The site on this DUF2147 domain-containing protein from Hyphomicrobiales is largely nonpolar, with methionine, aliphatic and aromatic side chains spread over strands, a helical edge and a loop. A nanobody has to cover that uneven surface without crowding it or leaving buried polar groups unpaired. All structures and binding effects here are computed predictions, not measurements.

Target sequence: MSNLLRTIASVGVAALCGLAPVASYAATAQSLGTYQTTDRKMDFALALCGNSGKELCVTLAAARGDADTPQTHQFIGKYVVDHAKPSGKNTWKGSMTVQGYTMNGTLTLKPGVNFVMHGCAYVVVCNDFTLIPALQ

Starting nanobody: QVQLVETGGGLVQAGGSLRLSCAASGNIFSKYSMGWFRQAPGKQRELVAAINSAGITVYADSVKGRFTISRDNTKGSVYLQMNSLKPEDTAVYYCAAMKLEFPGSLYTYWGRGTQVTVSS

Structure prediction before any mutation:
Amino acid sequence: MSNLLRTIASVGVAALCGLAPVASYAATAQSLGTYQTTDRKMDFALALCGNSGKELCVTLAAARGDADTPQTHQFIGKYVVDHAKPSGKNTWKGSMTVQGYTMNGTLTLKPGVNFVMHGCAYVVVCNDFTLIPALQ
Amino acid sequence: QVQLVETGGGLVQAGGSLRLSCAASGNIFSKYSMGWFRQAPGKQRELVAAINSAGITVYADSVKGRFTISRDNTKGSVYLQMNSLKPEDTAVYYCAAMKLEFPGSLYTYWGRGTQVTVSS
Repeated sequence: MSNLLRTIASVGVAALCGLAPVASYAATAQSLGTYQTTDRKMDFALALCGNSGKELCVTLAAARGDADTPQTHQFIGKYVVDHAKPSGKNTWKGSMTVQGYTMNGTLTLKPGVNFVMHGCAYVVVCNDFTLIPALQ
Repeated sequence: QVQLVETGGGLVQAGGSLRLSCAASGNIFSKYSMGWFRQAPGKQRELVAAINSAGITVYADSVKGRFTISRDNTKGSVYLQMNSLKPEDTAVYYCAAMKLEFPGSLYTYWGRGTQVTVSS
């Protein structure tokens, strides 16, 4: 690790100096917590993201047991929601294009209670996904 | 474990009609949304029409008013009635069974495809 990262704990500062510490003015992904499928076999990390810090990014953080299929495994560590735009308090809308289809959806967070994703591919291929807070 | 078999393709003159059929094997037909996609040479595969398990439909703008998708859940079949065919409708047509498992993960079974050729 470069010496710049070690000094950043005191650094808030550094700005540096023609060099870059990462932390003092680096973008911060403000975590909104980890939410799980109701069978608790998949973990999703929620974070505010984007230059405004108000967009929503959701990462598939883990899959376990029979939820860890080749299809789900390829998404571990990757966004399943990428910079969804705010549309109200704790509500976002997003679209993404994957493998030649476009998916649109709405996302609603009730902190500590649930996270609901409603999404449709090709307009009519829809599902609702209710996630619950991860156990501490 | 799902197989999709398309039939009904062929050569037809512009202005003509064709009816494509897709038979699904297995007992999962009612759980999936069904669709027809097409791919012309040198182009990406594109949605033509889709129908969900409740019978709600969507169509590509280029085929609205000319094509009709329907499904028979009892027979496990989906159909595409294609009227007023144009040379630009020439493509390999694929049946698809689709299920959205979570955002960003559309699980799709594909058929082998059937050629539709529309001559001027």

Numbering runs sequentially along each chain, not by an antibody scheme. Every mutation is in the binder, and each candidate is built on and compared with the baseline, the best design so far.

## Candidate 1

The mutations p.Lys99Arg, p.Glu101Ile and p.Phe102Ile fall in CDR3. Lys99 has no steady contact, Glu101 grazes target Phe129, and Phe102 lies against target Met42, Thr72, Val80 and Phe129. Bearing these substitutions, the binder is predicted to bind with about unchanged strength, so the baseline stays. Arg99 and Ile101 only brush the target, and Ile102 keeps just Met42. The contacts do not explain why this shrinkage costs so little.

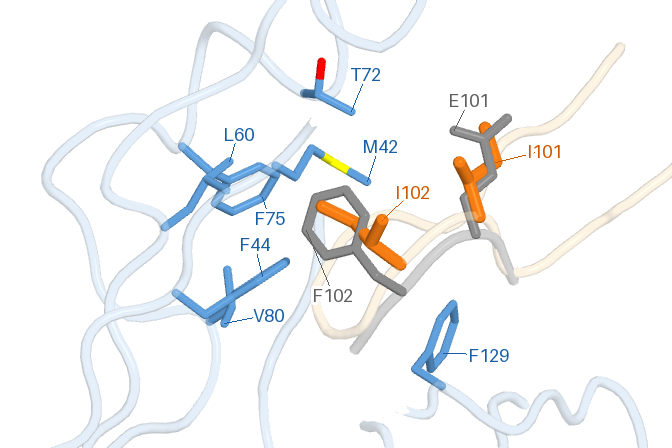
Close-up of p.Phe102Ile and p.Glu101Ile near target Met42, Thr72, Val80 and Phe129, with old side chains gray, new ones orange and target residues blue. Here and below, any dashes link polar atoms that lie close in one sampled model; the text counts only contacts that most of the models share.

## Candidate 2

Here p.Ser33Tyr, p.Ile56Pro and p.Leu106Gln span all three CDRs. Ser33 touches target Val125 and Ile56 target Val124, while Leu106 rests on target Tyr101, Ala121 and Tyr122 and hydrogen-bonds through its backbone to that Tyr101. The modeled binder now binds far less readily. No reliable pose emerges, so a polar glutamine among the target's tyrosines is only one possible cause.

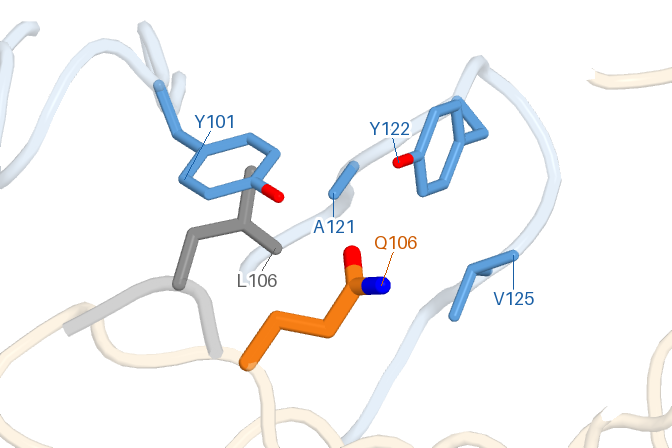
Close-up of p.Leu106Gln with target Tyr101, Ala121, Tyr122 and Val125.

## Candidate 3

This candidate combines p.Ile56Leu, p.Met98Arg and p.Leu100His. Ile56 meets target Val124, and Met98 target Tyr122 and Val125. Leu100 covers target Met103, Gly119, Cys120 and Phe129, with a backbone hydrogen bond to Asn127. Calculations indicate that the set strongly disfavors complex formation. The binder cannot be placed confidently, plausibly because charged and polar groups replace nonpolar contacts in CDR3.

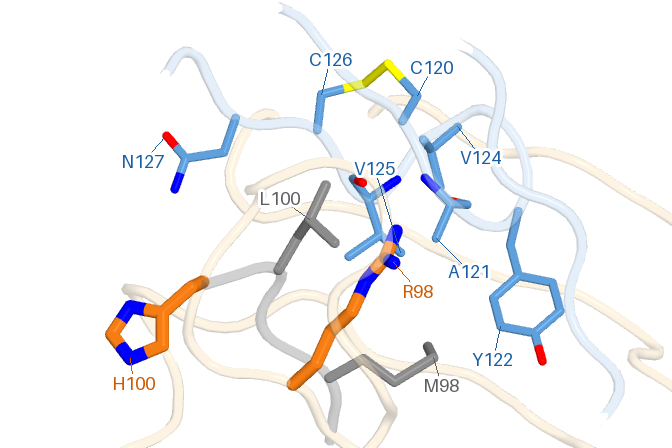
The p.Leu100His and p.Met98Arg variant laid onto the earlier pose, near target Cys120, Tyr122, Val125 and Asn127.

## Candidate 4

Next come p.Pro103Tyr, p.Ser105Asn and p.Leu106Ile. Pro103 sits on target Met103, Met117 and Phe129, Ser105 hydrogen-bonds to target Gln71, and Leu106 engages target Tyr101, Ala121 and Tyr122. Against the baseline, the candidate likely loses on binding. Tyr103 reaches target Met42, Phe44, Leu60 and Val80, while binder Phe102 leaves Thr72 and Val80. The hydrogen bonds to target Gln71 and Tyr101 disappear, suggesting a rearranged CDR3 whose new packing does not repay its losses.

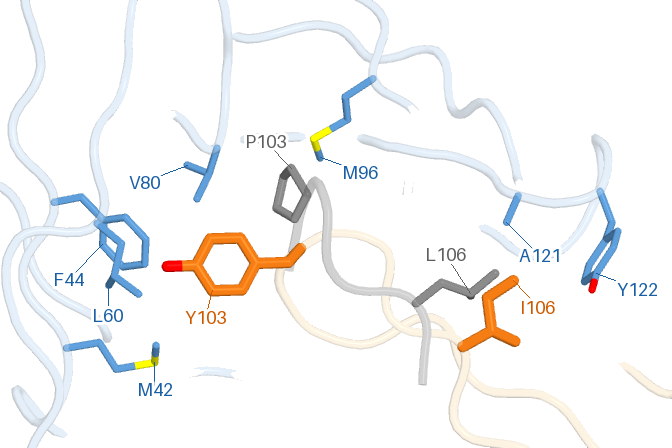
Close-up of p.Pro103Tyr and p.Leu106Ile with target Met42, Phe44, Leu60, Val80 and Tyr122.

## Candidate 5

The mutations p.Ser33Leu, p.Ile56Thr and p.Thr57Ile face the target's valine-rich stretch, where Ser33 touches Val125, Ile56 meets Val124 and Thr57 skims it. Predicted affinity decreases relative to the baseline. The pose is uncertain, though leucine may be too large for the serine's place.

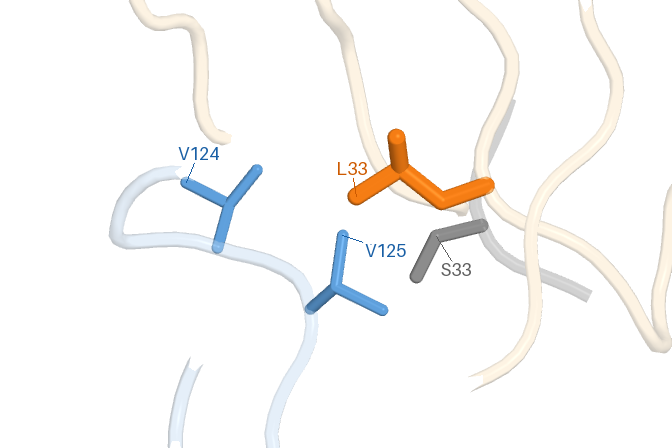
Close-up of p.Ser33Leu with target Val124 and Val125.

## Candidate 6

This set is p.Asn52Trp, p.Val58Trp and p.Pro103Leu. Asn52 touches target Val124 and hydrogen-bonds to its backbone, Val58 contacts target Val123 and Val124, and Pro103 lies on target Met103, Met117 and Phe129. The candidate is flagged as probably far looser than the baseline. No dependable pose results. The tryptophans may crowd the target loop, and removing proline may loosen CDR3.

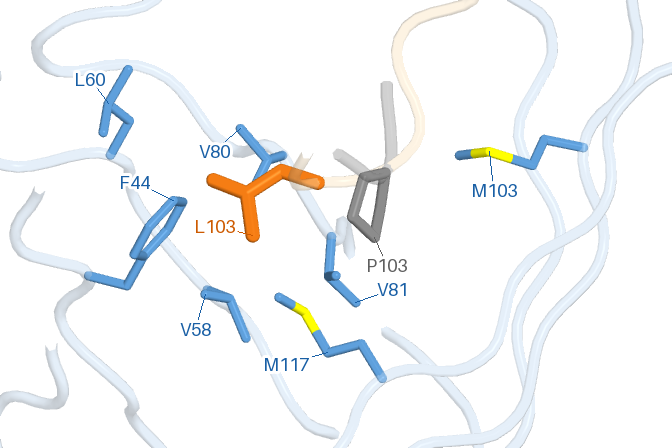
The p.Pro103Leu variant laid onto the earlier pose, near target Phe44, Leu60, Val80, Met103 and Met117.

## Candidate 7

The mutations are p.Ala50Arg, p.Pro103Lys and p.Tyr107Leu. Ala50 grazes target Val124, Pro103 contacts the target's methionines and Phe129, and Tyr107 leans on target Gln71. With these substitutions, the binder is expected to bind much less strongly. Its placement is unresolved, but bringing charges to nonpolar surfaces could carry a steep desolvation cost.

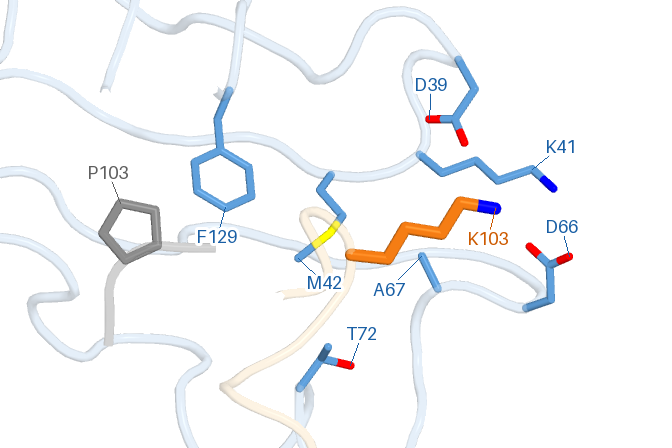
The p.Pro103Lys variant laid onto the earlier pose, near target Asp39, Lys41, Met42 and Phe129.

## Candidate 8

Here p.Ile56Arg and p.Val58Asn accompany p.Ser105Leu. Ile56 and Val58 contact target Val124, Val58 also meets Val123, and Ser105 hydrogen-bonds to target Gln71. The modeled binder now binds more readily, and this candidate becomes the baseline.

Arg56 only brushes Val124, but Asn58 retains both valine contacts and adds a hydrogen bond to the backbone of target Tyr122. Leu105 trades the serine's bond for packing against the target's helical Gln71, Thr72 and Phe75. Binder Phe102 also gains target Leu60, and Tyr107 bonds to target Thr69. Pairing a backbone group and covering the helical edge could both help, though neither is isolated.

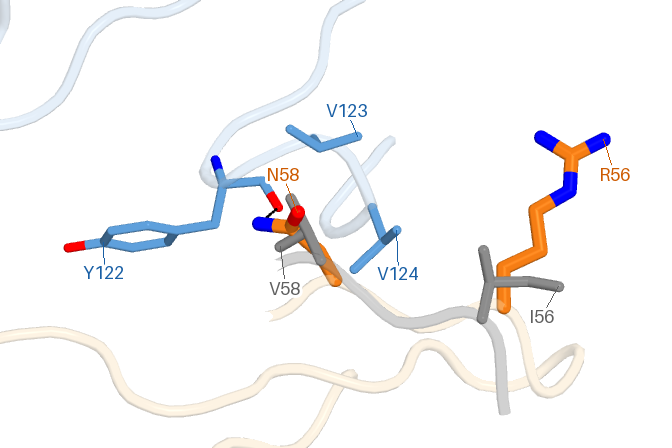
Close-up of p.Val58Asn and p.Ile56Arg with target Tyr122, Val123 and Val124.

## Candidate 9

This candidate carries p.Ser33Trp, p.Asn58Lys and p.Leu106Met. Ser33 touches target Val125, Asn58 bonds to the target's Tyr122 backbone, and Leu106 rests on target Tyr101 and Tyr122. Calculations indicate that the combination heavily disfavors the complex. Without a trustworthy pose, bulk at 33 and removal of the asparagine amide remain only suspects.

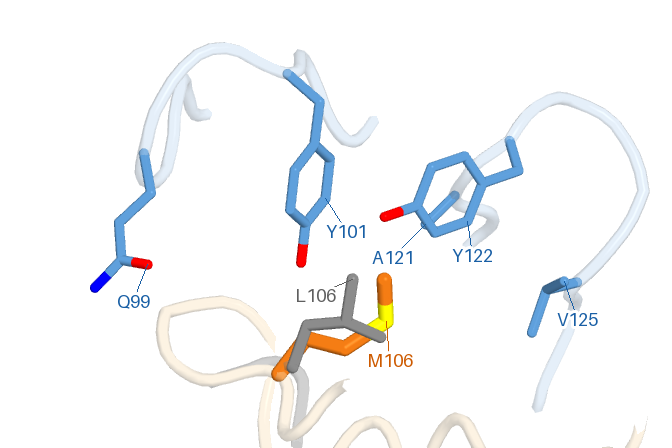
Close-up of p.Leu106Met with target Tyr101, Ala121, Tyr122 and Val125.

## Candidate 10

The set comprises p.Ser33Arg, p.Asn52Lys and p.Pro103Ile. Ser33 and Asn52 engage target Val125 and Val124 respectively, and Pro103 now lies on target Val81, Met103, Met117 and Phe129. Against the baseline, it likely loses on binding by a wide margin. Arg33 bonds to the Val124 backbone, but Lys52 disengages and Ile103 lacks Phe129. Binder Leu47 and Asn58 both lose target Tyr122, suggesting that the longer side chains unseat the target loop.

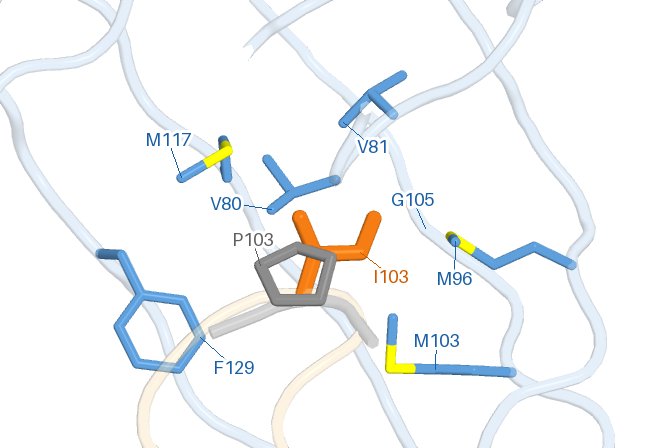
Close-up of p.Pro103Ile with target Val81, Met103, Met117 and Phe129.

## Candidate 11

CDR3 takes p.Pro103Leu, p.Leu105Thr and p.Leu106Phe. Pro103 lies on the target's strands, Leu105 on its helical edge and Leu106 on its Tyr101 and Tyr122. Computed affinity falls below the baseline's. Leu103 shifts to target Phe44 and Val80, and Thr105 leaves the helix. Phe106 spreads onto target Ala121 and Val125 but lacks the backbone bond to Tyr101. Binder Phe102 also loses target Leu60 and Phe75, so CDR3 probably sits less well overall.

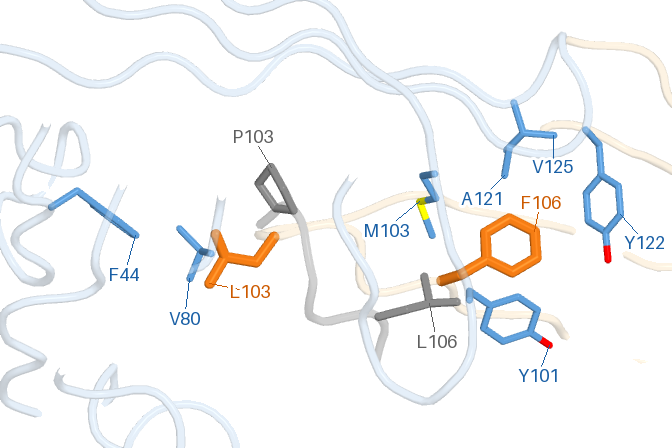
Close-up of p.Pro103Leu and p.Leu106Phe with target Phe44, Val80, Tyr101 and Tyr122.

## Candidate 12

Here p.Asn58Leu joins p.Pro103Ile and p.Leu105Ser. Asn58 bonds to the target's Tyr122 backbone, Pro103 contacts its strands, and Leu105 covers its Gln71, Thr72 and Phe75. The prediction is a probably looser complex than the baseline. Leu58 touches the target loop but cannot make the bond, Ile103 has no steady partner, and Ser105 merely grazes Gln71. Binder Phe102 loses target Leu60, Phe75 and Val80, pointing to poorer nonpolar burial.

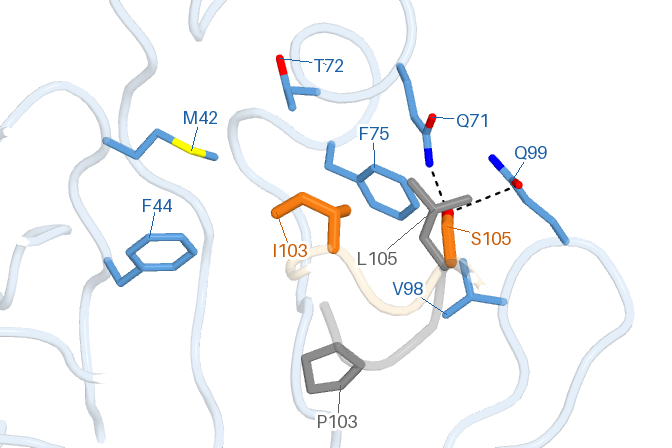
Close-up of p.Pro103Ile and p.Leu105Ser near target Phe44, Gln71, Thr72 and Phe75, with the old binder laid onto the new pose.

## Candidate 13

The mutations are p.Ser33Met, p.Asn58Ile and p.Phe102Met. Ser33 touches target Val125, Asn58 bonds to target Tyr122, and Phe102 contacts target Met42, Leu60, Thr72, Phe75 and Val80. Bearing these changes, the binder is predicted to bind far less strongly. Met33 adds target Cys126, and Met102 finds target Phe44 while giving up Met42 and Thr72. Both Ile58 and the unchanged binder Asn52 lack their bonds to the target backbone, which may outweigh the new packing.

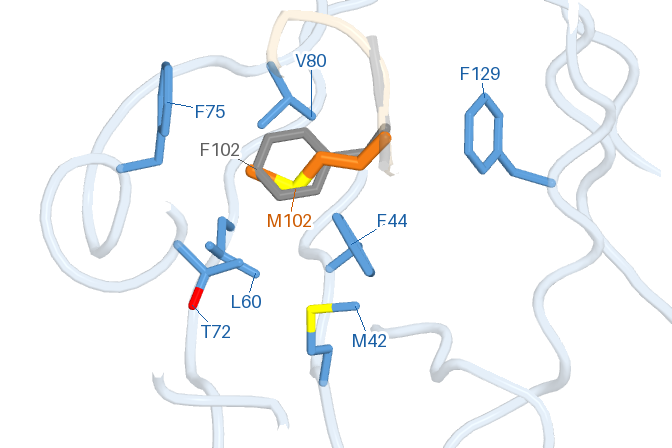
Close-up of p.Phe102Met with target Met42, Phe44, Leu60, Phe75 and Val80.

## Candidate 14

This candidate joins p.Ser33Trp, p.Asn52Tyr and p.Leu105Ile. Ser33 meets target Val125, Asn52 bonds to target Val124, and Leu105 covers the helical edge. The modeled binder now binds much less readily. Ile105 keeps the leucine's partners and Trp33 still touches Val125, but Tyr52 makes no lasting contact and binder Asn58 loses its backbone bond. Crowding by the aromatic rings beside the target loop seems the likelier cause.

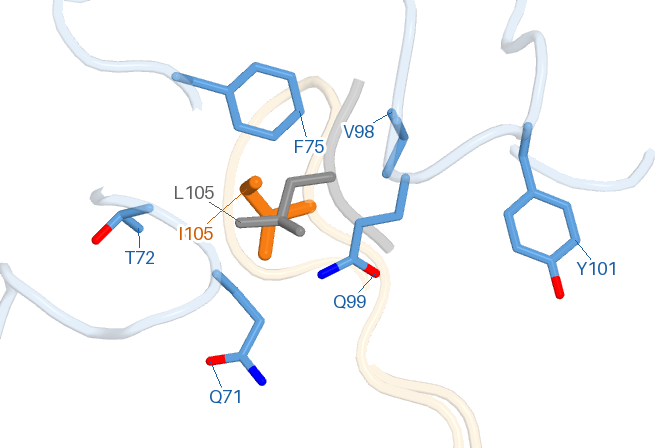
Close-up of p.Leu105Ile with target Gln71, Thr72 and Phe75.

## Candidate 15

The set is p.Pro103Tyr, p.Gly104Leu and p.Leu106Phe. Pro103 rests on the target's strands, Gly104 skims residues including target Phe75, Val80 and Tyr101, and Leu106 bonds to that Tyr101. Calculations indicate that these changes disfavor complex formation. Tyr103 packs only against target Val80, Leu104 makes glancing contacts, and the backbone bond at 106 moves to target Gln99. Binder Phe102 loses target Leu60, Phe75 and Val80. Replacing the proline-glycine pair probably reshapes the turn.

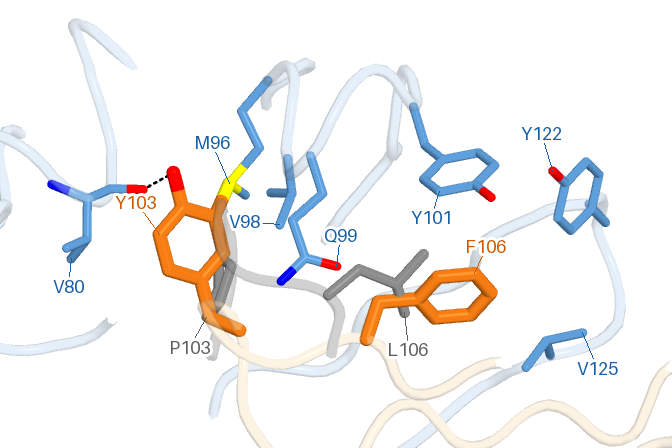
Close-up of p.Pro103Tyr and p.Leu106Phe with target Val80, Gln99, Tyr101 and Tyr122.

## Candidate 16

Next are p.Asn52Arg, p.Glu101Leu and p.Tyr107Asp. Asn52 bonds to target Val124, Glu101 grazes target Met42, Thr72 and Phe129, and Tyr107 bonds to target Thr69 and leans on Gln71. The candidate likely ties on predicted binding, and the baseline stays. Arg52 and Leu101 only brush the target, Asp107 disengages, and binder Arg56 settles against Val124. The hydrogen bonds from 52 and 107 therefore appear dispensable in this combination.

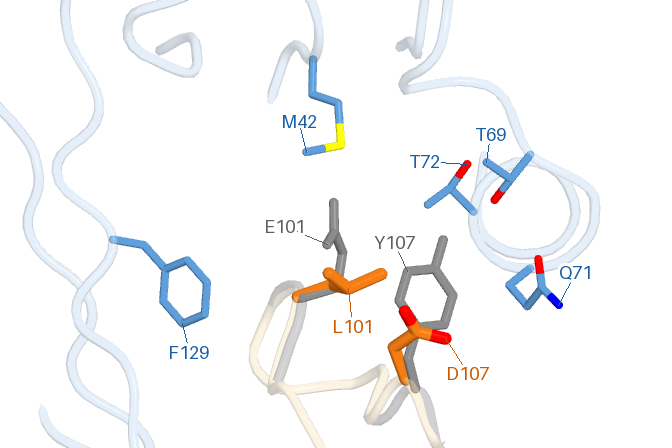
Close-up of p.Tyr107Asp and p.Glu101Leu with target Met42, Thr69, Gln71 and Phe129.

## Candidate 17

This candidate has p.Phe29Leu, p.Phe102Leu and p.Tyr107Ile. Phe29 in CDR1 has no steady contact, Phe102 touches target Met42, Leu60, Thr72, Phe75 and Val80, and Tyr107 engages target Thr69 and Gln71. Predicted affinity increases greatly, making this the new baseline.

Neither Leu29 nor Ile107 holds a contact. Leu102 lies against target Met42, Phe44 and Phe129, while binder Pro103 moves from target Met103, Met117 and Phe129 to Phe44, Leu60 and Phe75. The smaller leucine may let the CDR3 tip seat better, although indirect effects of the other mutations cannot be excluded.

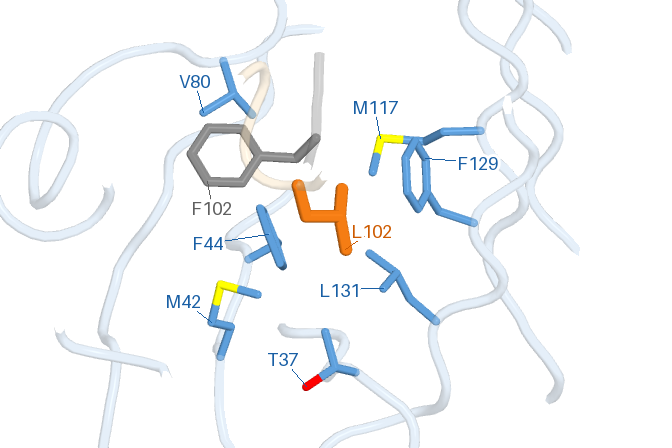
Close-up of p.Phe102Leu with target Met42, Phe44, Val80 and Phe129.

## Candidate 18

The mutations are p.Asn58Asp, p.Met98Leu and p.Leu102Phe. Asn58 bonds to the target's Tyr122 backbone, Met98 touches target Tyr122 and Val125, and Leu102 contacts target Met42, Phe44 and Phe129. The candidate is flagged as probably much looser than the baseline. Asp58 loses the bond and Leu98 loses Tyr122. Phe102 spreads onto target Leu60, Phe75 and Val80, while binder Pro103 leaves Phe44, Leu60 and Phe75. The ring may displace the proline, but the weakened loop contacts could matter as much.

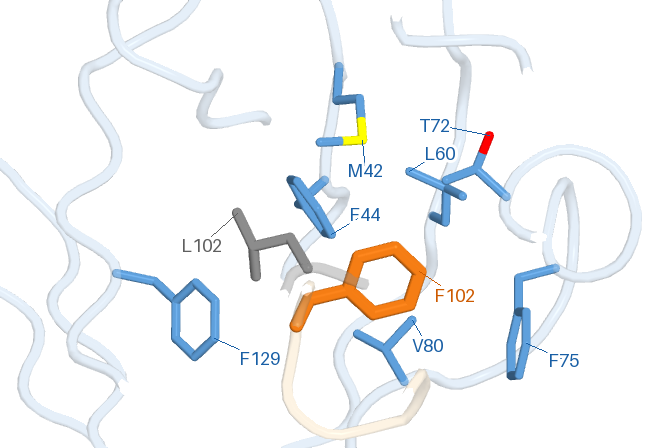
Close-up of p.Leu102Phe with target Met42, Phe44, Leu60, Phe75 and Phe129.

## What the predictions favor

Candidate 17 is the best design overall, with a confidently modeled interface and far better predicted binding than the start. It carries p.Ile56Arg, p.Val58Asn and p.Ser105Leu, together with p.Phe29Leu, p.Phe102Leu and p.Tyr107Ile.

Final nanobody: QVQLVETGGGLVQAGGSLRLSCAASGNILSKYSMGWFRQAPGKQRELVAAINSAGRTNYADSVKGRFTISRDNTKGSVYLQMNSLKPEDTAVYYCAAMKLELPGLLITYWGRGTQVTVSS

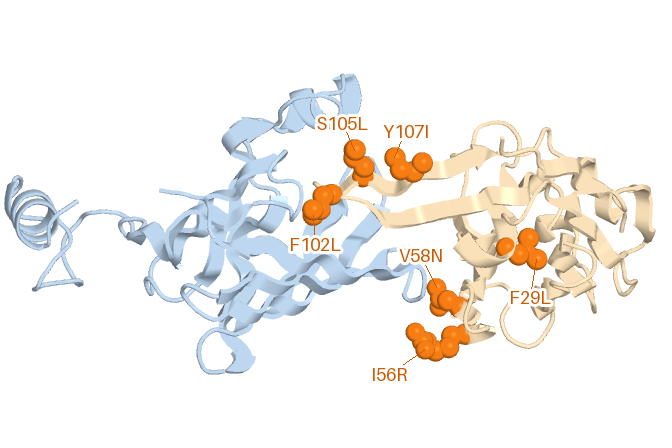
The whole final complex, with the target pale blue, the binder pale orange and side chains that differ from the start as orange spheres.

The predictions favor a compact, nonpolar CDR3. Binder Leu100 covers target Met103, Gly119 and Cys120, Leu102 and Pro103 share the surface around target Phe44, and Leu105 covers target Gln71 and Phe75. Binder Gly104 and Leu106 hydrogen-bond through their backbones to target Tyr101, as Leu100 does to target Asn127.

At the target's Tyr122 to Val125 stretch, the models favor nonpolar packing from binder Phe37, Leu47, Met98 and Leu106, a small Ser33, and a neutral amide at 58 that bonds to the backbone. Binder Asn52 makes a similar bond, though it seems less essential, and positions 101 and 107 appear tolerant.

The changes to avoid are enlarging binder Ser33, replacing Pro103, Leu106 or Asn58, and bringing charge to the nonpolar contacts of CDR3. Every candidate doing so has weaker predicted binding, but because mutations always come in groups, each preference remains an inference.